Client: The target is the Salibaculum protein annotated "MetA-pathway of phenol degradation".

Target sequence: MTRIPVLGLFGLLLAAPAHAGAWLREDGSVFLSFGANIALGDGTQSPVNHDPSLYVEWGVSRDTTLAFNSFAGKADDSYTVEAQVIRALPLPESWGVASVSGHIALRQFETVQYDATGAETDQLDRLAGVGLAWGRGFDRGWLSAETRIMTNLADGRIEGKLDLTGGYDIAPDWAAMLQVQSGTGYADDPYAKLLPSVIYRVSDRLRLNAGVTQALTGDQGTGLFLAGWVEF

Starting minibinder: MKKYKVKFIDEDGEVRYAKLLVYAEKKVDEDGKEVIVYHGKALNLKDGKRHSQKFDYEVPADEELDFDNVEFKLEDNKLIPVKKK

In silico complex, binder last:
Amino acid sequence: MTRIPVLGLFGLLLAAPAHAGAWLREDGSVFLSFGANIALGDGTQSPVNHDPSLYVEWGVSRDTTLAFNSFAGKADDSYTVEAQVIRALPLPESWGVASVSGHIALRQFETVQYDATGAETDQLDRLAGVGLAWGRGFDRGWLSAETRIMTNLADGRIEGKLDLTGGYDIAPDWAAMLQVQSGTGYADDPYAKLLPSVIYRVSDRLRLNAGVTQALTGDQGTGLFLAGWVEF
Amino acid sequence: MKKYKVKFIDEDGEVRYAKLLVYAEKKVDEDGKEVIVYHGKALNLKDGKRHSQKFDYEVPADEELDFDNVEFKLEDNKLIPVKKK
């Protein structure tokens, strides 16, 4: 079965930190994903910003994976780090695989915000939450669903996320992928976006993923994204 | 993308401040007129909580907004520029 570790990086582009996928990492193995989103105007303008991200998974046992994530959001001058513990959930084999996860995160804004008097203020967000993921492989493809709810401990708000992903093997070294990312941000601002991409297998350990981000609701705009996926 | 400190009057009539994150896109509309379309969001605090309002606004190309001096009002959770004389 083809390893399907893709959801972590794509969840970072315009919204809350990414989730771990439903498939746990093999004991002792590591997955690393790094890349960036490049925001564009109506698809015809020069780039307006870029948002780098890093995601790491480490299989510490056959039923436990640790994950770490960092994301810089240039549009809001933010930086987020997140740690996860991911545990397998038993599921009948014909239904696929499932996992549950615990999450903690810190989100720092690089620039201050303003209080009611116009004076600069600064705030560090502390988040904690839980996630649930499901996935199923098919002959030439796979599907997954991933959801997460986090509480912003500073203000009591709930930040939710739901990601749906499908992948399809086009040829021996090529796959297509389509993701719908949705959720709410730190200001109760719901969003949904569509992420079609193509994955190219450069070697046994390296894949490249490139695609388009298209907002469906919420934040407007079109972007490009590029990521490198490394397994060892 | 450009960032500005802006002042706005919210729906309760209170003066508030936001960090406006905005980019401008030049287009030609259906009638062949040049326009500037702004896309952005305003980040702000109210009662210690983060809020975000959309700023989506279109002007004729000869009426480009001066974000260092323009003021806003909040209407239907959107920032609307208040025209100066």
């Amino acid at each position: 079965m083809t390893r399907i570790p893709v959801l972590g990086l794509f969840g970072l582009l315009l919204a809350a930190p990414a989730h771990a996928g439903a498939w746990l990492r093999e004991d002792g193995s590591v997955f690393l994903s790094f890349g960036a989103n490049i925001a564009l105007g109506d698809g015809t303008q020069s780039p307006v910003n870029h948002d780098p991200s890093l995601y790491v998974e480490w299989g510490v046992s056959r039923d436990t994976t640790l994950a770490f994530n960092s994301f810089a959001g240039k549009a809001d001058d933010s930086y987020t780090v997140e740690a996860q513990v991911i545990r397998a959930l038993p599921l009948p084999e014909s239904w696929g695989v499932a996992s549950v996860s615990g999450h903690i995160a810190l989100r720092q804004f690089e620039t201050v915000q303003y209080d009611a008097t116009g004076a600069e203020t600064d705030q560090l967000d502390r988040l904690a939450g839980v996630g649930l993921a499901w996935g199923r492989g098919f002959d030439r493809g796979w599907l997954s669903a991933e959801t997460r709810i986090m509480t912003n401990l500073a203000d009591g708000r709930i930040e939710g996320k739901l990601d749906l992903t499908g992948g399809y093997d086009i040829a021996p070294d090529w796959a297509a992928m389509l993701q719908v990312q949705s959720g709410t941000g730190y200001a109760d601002d719901p969003y949904a976006k569509l992420l079609p991409s193509v994955i190219y297998r450069v070697s046994d350990r390296l894949r490249l993923n490139a695609g388009v981000t298209q907002a469906l609701t919420g934040d407007q705009g079109t972007g490009l994204f590029l990521a490198g996926w490394v397994e060892f | 993308m450009k960032k500005y400190k802006v002042k706005f009057i919210d729906e309760d009539g209170e003066v508030r401040y936001a960090k406006l994150l905005v980019y401008a896109e030049k287009k030609v509309d259906e009638d062949g007129k040049e326009v500037i379309v702004y896309h952005g969001k305003a980040l702000n605090l109210k009662d210690g909580k983060r809020h975000s309002q959309k700023f989506d606004y279109e002007v004729p190309a000869d009426e480009e907004l001066d974000f260092d001096n323009v003021e806003f009002k909040l209407e239907d959770n959107k920032l609307i520029p208040v025209k100066k004389k």

Consultant: None of these binders has been made or tested, so every structure and binding effect is a prediction.

Client: Is K41D with R50Y a neutral change for binding?

Consultant: No, it is predicted to be highly beneficial. Binder Tyr50 trades arginine's salt bridge to target Asp125 for a hydrogen bond, keeps target Phe109, Gln123 and Tyr186, and also reaches Gln113 and Ala187. A ring plausibly suits this partly aromatic patch. Binder Asp41 loses a salt bridge to target Asp219, though the swaps' effects cannot be separated. This mutant becomes the working design.

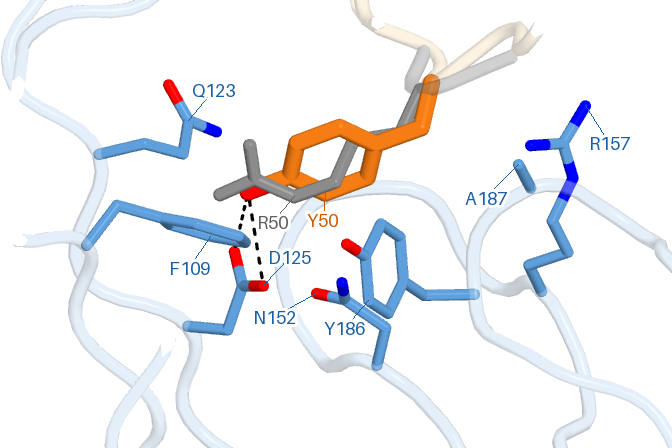
R50Y near target Phe109, Asp125 and Tyr186, with the old side chain gray, the new one orange and target residues blue. Only one of the repeated predictions is pictured each time, with dashes for its possible hydrogen bonds; the description keeps to bonds found in a majority of the models.

Client: Is the K27P, G48T mutant a stronger binder than the working design?

Consultant: No, it is predicted to be far weaker, with no reliable placement on the target. Both original residues only graze the target, so contacts explain little. Proline may disturb the binder's second strand, and the loop may need glycine's flexibility.

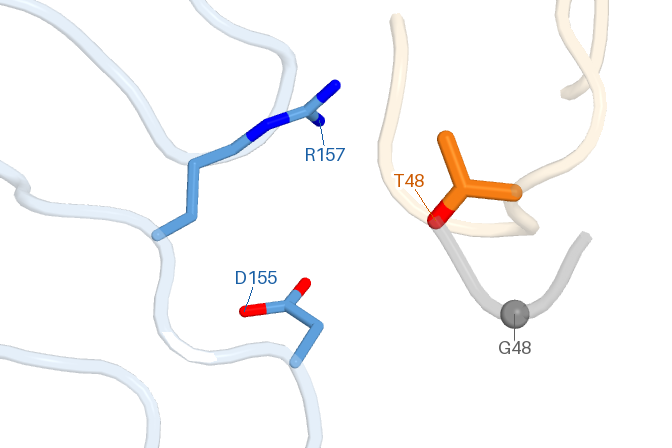
G48T laid onto the earlier pose, near target Asp155 and Arg157.

Client: Do L21A, D41K, L45Y and S52T make a weaker binder?

Consultant: Not weaker; stronger, in fact, by prediction. In the third strand, restored binder Lys41 bridges to target Asp189 and Asp219, despite the target's positive Arg3 nearby. Binder Tyr45 lies against target Val112, Gln113 and Gln123, and its backbone bonds to Val112 instead of Tyr114 and Ala116. Binder Ala21 meets target Ala75 in place of Asp76, while position 52 stays marginal. Charge pairing and broader packing may both help. All four swaps enter the working design.

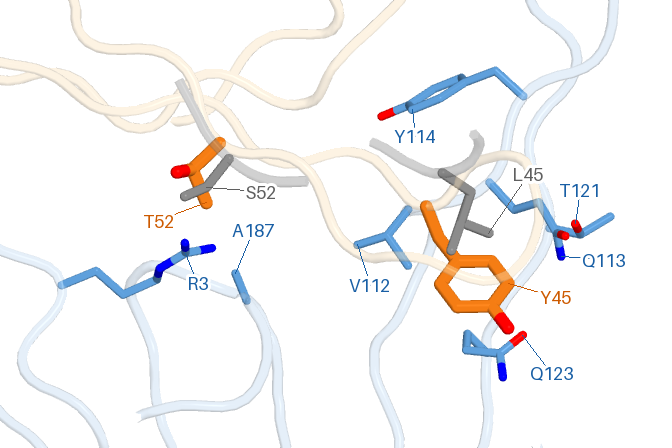
L45Y and S52T with target Val112, Gln113, Gln123 and Ala187.

Client: Do K27Q and L43K disrupt association with the target?

Consultant: Yes, modelled association is badly disrupted. Binder Leu43 rests against target Phe109, Val112 and Tyr186; lysine keeps only Tyr186, adding a hydrogen bond, and the binder shifts. Position 27 has no stable contact either way, so I suspect the charge placed on a hydrophobic patch.

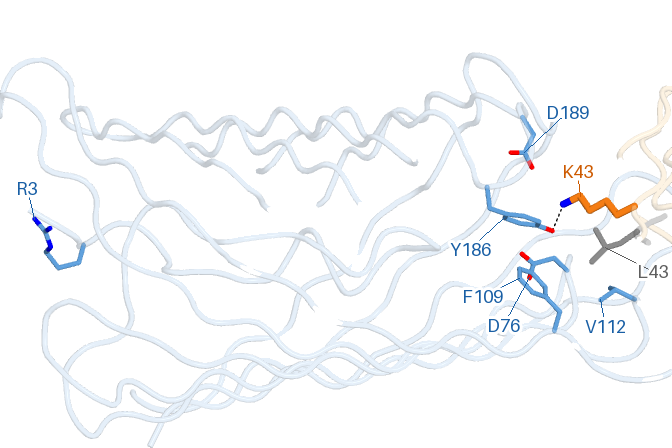
L43K with target Phe109, Val112 and Tyr186.

Client: Is binding impaired by K3L, Y17M, A18K and L43V?

Consultant: Yes, severely in the prediction, which finds no dependable pose. The swaps remove binder Lys3's charge, which pairs with target Asp77, and binder Tyr17's ring, which covers target Tyr114, Thr117 and Gly118. They also shorten binder Leu43 and put a charge at the peripheral position 18. Any could contribute.

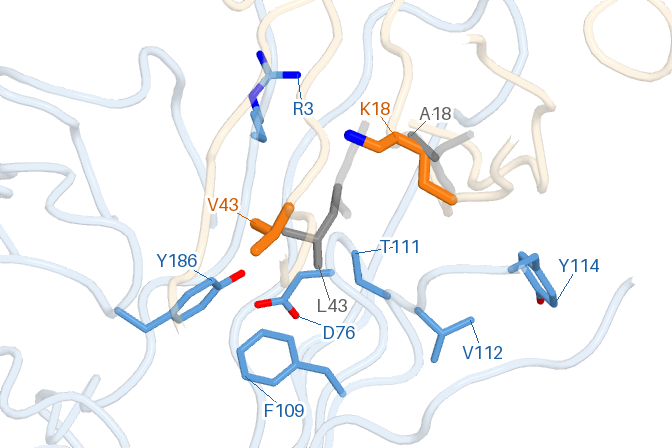
L43V and A18K with target Phe109, Val112, Tyr114 and Tyr186.

Client: Is binding diminished in the K3Y, K5H, A18T, K41N mutant?

Consultant: Yes, predicted binding is greatly diminished, and the pose is uncertain. The three binder lysines form salt bridges to target Asp77, Glu120, Asp189 and Asp219. Removing them together probably leaves this acidic surface poorly matched.

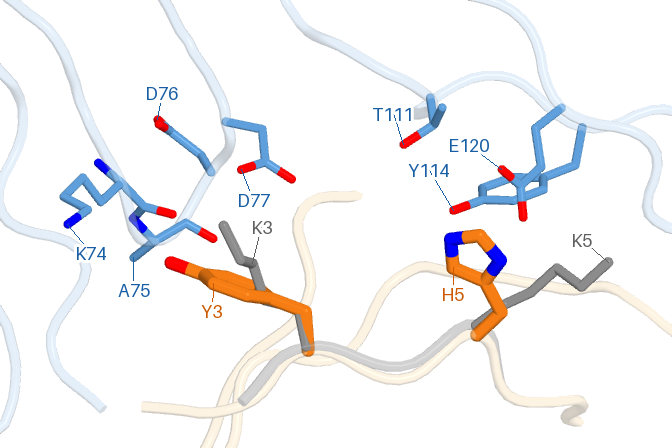
K3Y and K5H laid onto the earlier pose, near target Asp77, Tyr114 and Glu120.

Client: Are M1E, A21K, K26E and K27D neutral for binding?

Consultant: No, they are computed to be very detrimental. Binder Glu1 loses methionine's packing against target Asn49 and Ala75. Binder Lys21 gains a hydrogen bond to that alanine's backbone, but the pose moves and binder Lys5 parts from target Glu120. Positions 26 and 27 make no lasting contact, though added negative charge may suit an acidic site poorly.

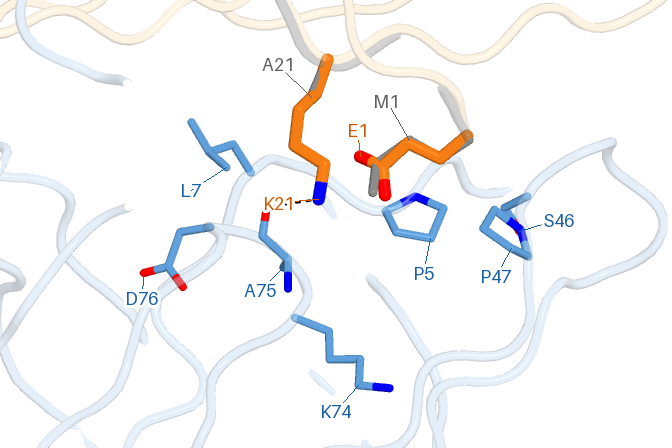
M1E and A21K near target Lys74, Ala75 and Asp76, with the old binder laid onto the new pose.

Client: Does the A18L, K19M, L43V, N44S mutant bind more strongly?

Consultant: No, it is expected to bind far more weakly. Binder Lys19, in the second strand, pairs with target Asp77 and hydrogen-bonds to target Glu110, Thr111 and Tyr114; methionine merely rests against Thr111. Binder Val43 loses target Phe109, and binder Ser44 loses target Tyr114. A new bridge from binder Lys54 to target Asp219 apparently cannot compensate.

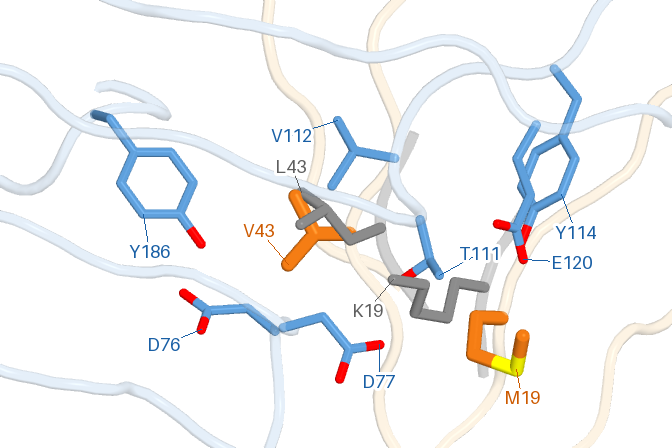
L43V and K19M with target Asp77, Thr111, Val112 and Tyr186.

Client: Can you tell me whether K3L, E25D, K27H and Y50F weaken the binder?

Consultant: Yes, it is predicted to be much weaker. Binder Leu3 gives up the salt bridge to target Asp77 and the hydrogen bond to target Lys74's backbone. Binder Phe50 keeps the aromatic packing but lacks the hydroxyl to bond with target Asp125. The pose shifts, and either polar loss could matter.

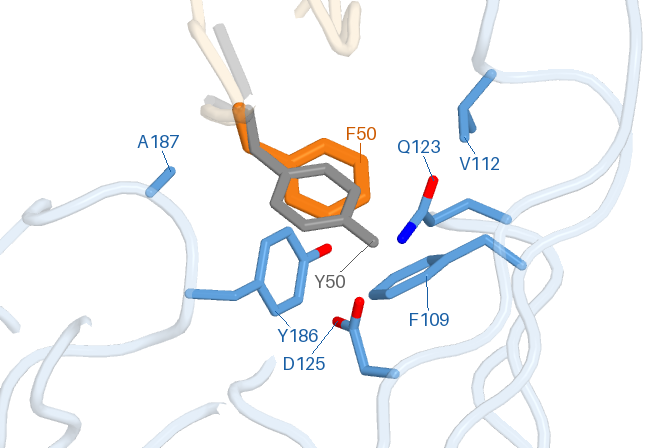
Y50F with target Phe109, Asp125 and Tyr186.

Client: Do E25A and K41R disrupt association?

Consultant: No, computed association is essentially unaffected. Binder Arg41 keeps the bridges to target Asp189 and Asp219, suggesting that either positive side chain serves. Binder Ala25 removes a like charge near target Asp42 and touches target Gly43, without a clear overall gain. The working design stays.

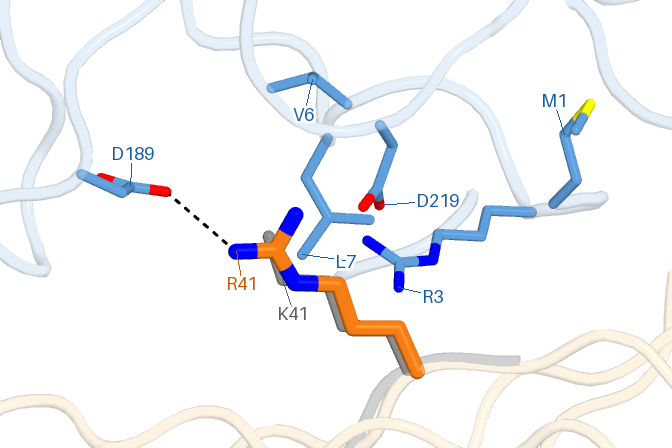
K41R with target Arg3, Asp189 and Asp219.

Client: Is binding impaired by A18V and Y50L?

Consultant: Yes, predicted binding is heavily impaired, and no convincing complex emerges. Leucine has neither binder Tyr50's ring for target Phe109 and Tyr186 nor its hydroxyl for target Asp125. That seems the likelier cause, since binder Ala18 only brushes target Tyr114, but valine may contribute.

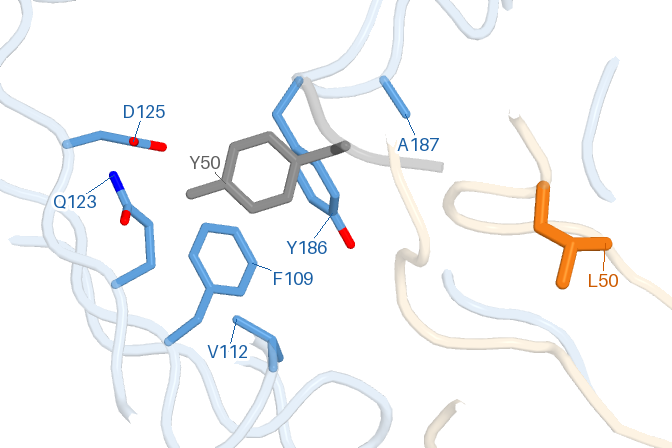
Y50L laid onto the earlier pose, near target Phe109, Asp125 and Tyr186.

Client: Is binding diminished in the K26F, K27Y mutant?

Consultant: No, it is modelled as about the same. Binder Phe26 makes no stable contact, and binder Tyr27 picks up only target Met1. These positions appear peripheral, and neither swap is kept.

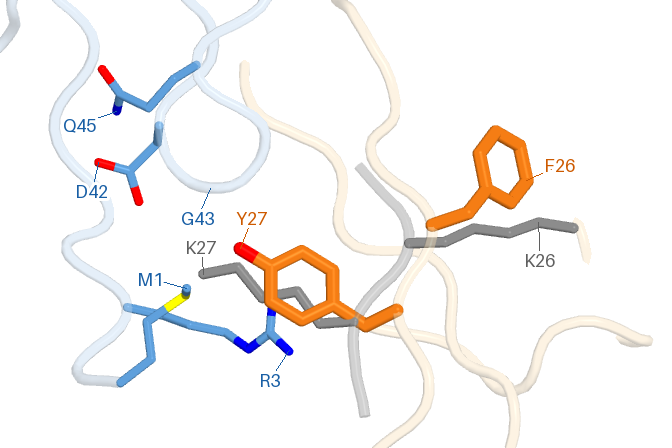
K27Y and K26F with target Met1, Asp42 and Gly43.

Client: Is K5L with Y23F a neutral change?

Consultant: No, it is predicted to be detrimental. Binder Leu5 still touches target Tyr114 but loses the bridge to target Glu120 and the bond to target Gly118's backbone. Binder Phe23 loses tyrosine's contacts with target Gly41 and Val48. Both swaps remove polar tips that may help seat the binder.

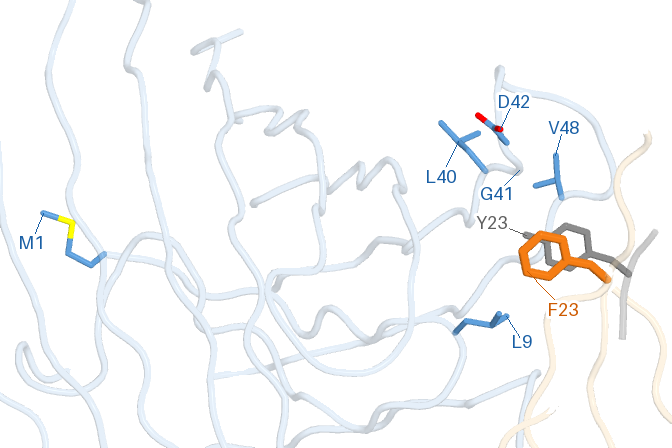
Y23F with target Gly41, Asp42 and Val48.

Client: Is the Y17Q, E25D, K26R, L43T mutant stronger than the working design?

Consultant: No, its computed binding is far weaker. Binder Thr43, smaller and more polar than leucine, loses the hydrophobic packing. Binder Gln17 loses target Tyr114 and Thr117, and as the pose moves, binder Lys19's hydrogen bond to target Thr111 breaks. New bonds from binder Gln17 and Asp25 to the target backbone seem insufficient replacements.

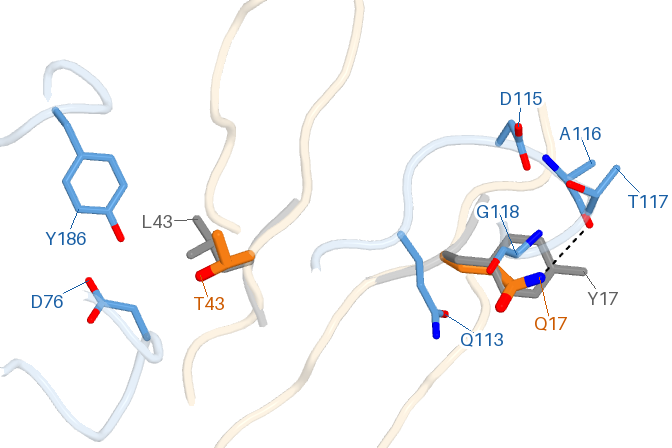
Y17Q and L43T with target Asp76, Ala116, Gly118 and Tyr186.

Client: Would M1V, K5L, K26E and Y45F make a weaker binder?

Consultant: Yes, a much weaker one by prediction. Binder Leu5 again forfeits lysine's polar contacts. Binder Phe45 keeps its backbone bond to target Val112 but stops packing against it, and binder Val1 trades methionine's packing for a backbone bond to target Val48. No single swap can be blamed.

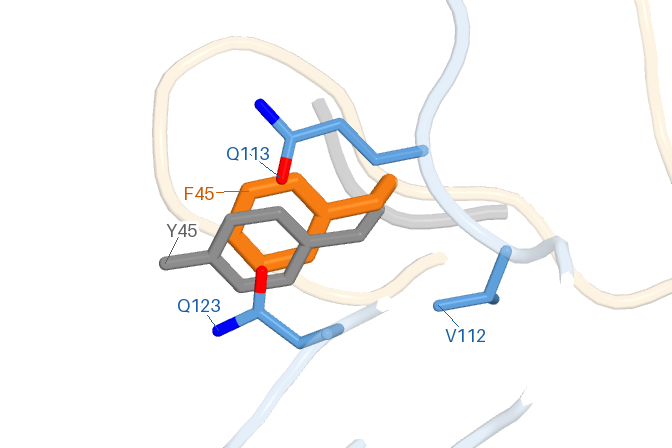
Y45F with target Val112, Gln113 and Gln123.

Client: Do K3Q, K19R, K41I and N44Q disrupt association?

Consultant: Yes, severe disruption is predicted, leaving no trustworthy pose. Binder Gln3 and Ile41 cannot form lysine's salt bridges to the target's aspartates, a plausible cause. Binder Arg19 and Gln44 keep similar chemistry with different reach, but their contacts are unknown.

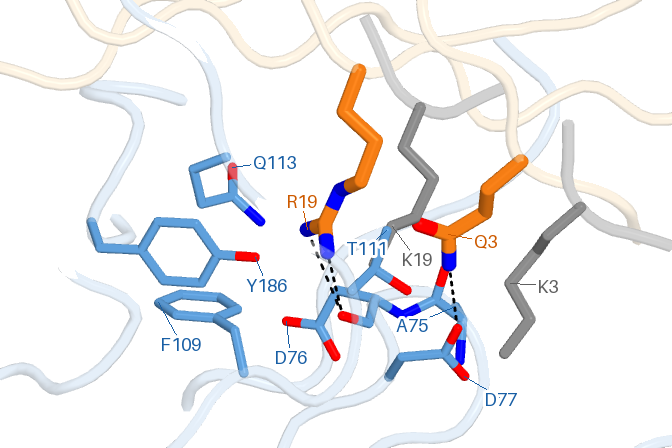
K19R and K3Q with target Asp76, Asp77 and Thr111.

Client: Is binding impaired by K3A and Y50M?

Consultant: Yes, it is expected to be greatly impaired. Binder Ala3 no longer reaches target Lys74 or Asp77. Binder Met50 still meets target Phe109 and Tyr186 but loses Gln123, Asp125 and Ala187, and the binder shifts. Hydrophobic contact alone seems a poor substitute for what these two swaps remove.

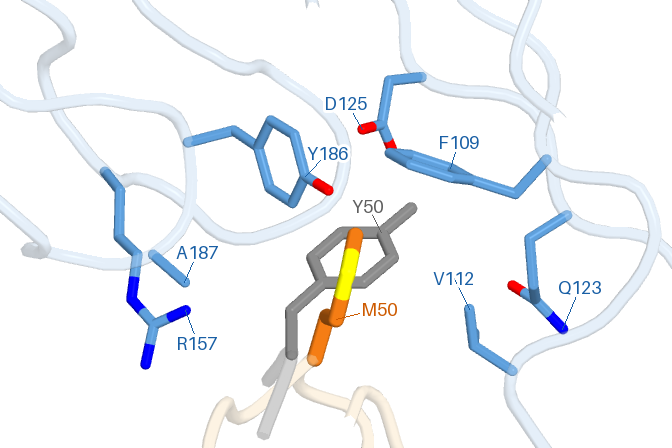
Y50M with target Phe109, Asp125, Arg157 and Tyr186.

Client: Which design is best overall?

Consultant: The working design carrying L21A, L45Y, R50Y and S52T, with position 41 back to its original lysine. It is predicted to bind far better than the start, and its interface is modelled with confidence.

Final sequence: MKKYKVKFIDEDGEVRYAKLAVYAEKKVDEDGKEVIVYHGKALNYKDGKYHTQKFDYEVPADEELDFDNVEFKLEDNKLIPVKKK

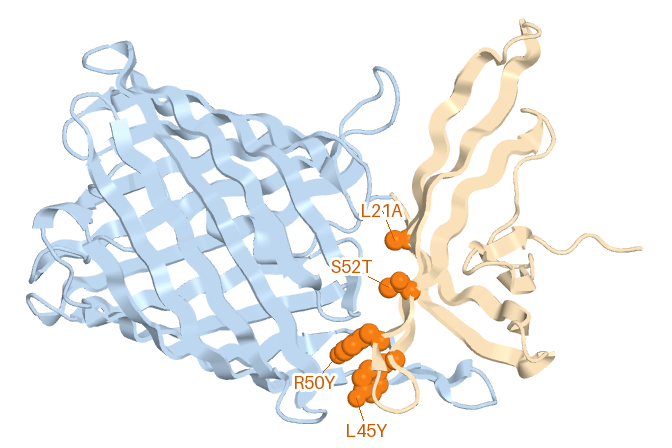
The whole final complex, with the target pale blue, the binder pale orange and side chains that differ from the start as orange spheres.

Client: What does this target want from a binder?

Consultant: The predictions favor hydrophobic and aromatic packing supported by positive charges. Binder Leu43 and Tyr50 cover target Phe109 and Tyr186, with Tyr50 also bonding to target Asp125. Binder Tyr45 pairs its backbone with target Val112, while binder Tyr17 and Tyr23 extend the packing. Binder Lys3 and Lys19 meet target Asp77, binder Lys5 meets target Glu120, and lysine or arginine at binder position 41 meets target Asp189 and Asp219.

They disfavor removing those positive charges, making binder position 43 smaller or polar, and replacing the interface tyrosines, even with phenylalanine. Binder positions 25 to 27 tolerate some changes, though mutants with proline or added negative charge there fare badly. Because every mutant combines swaps, these preferences for individual positions remain inferences.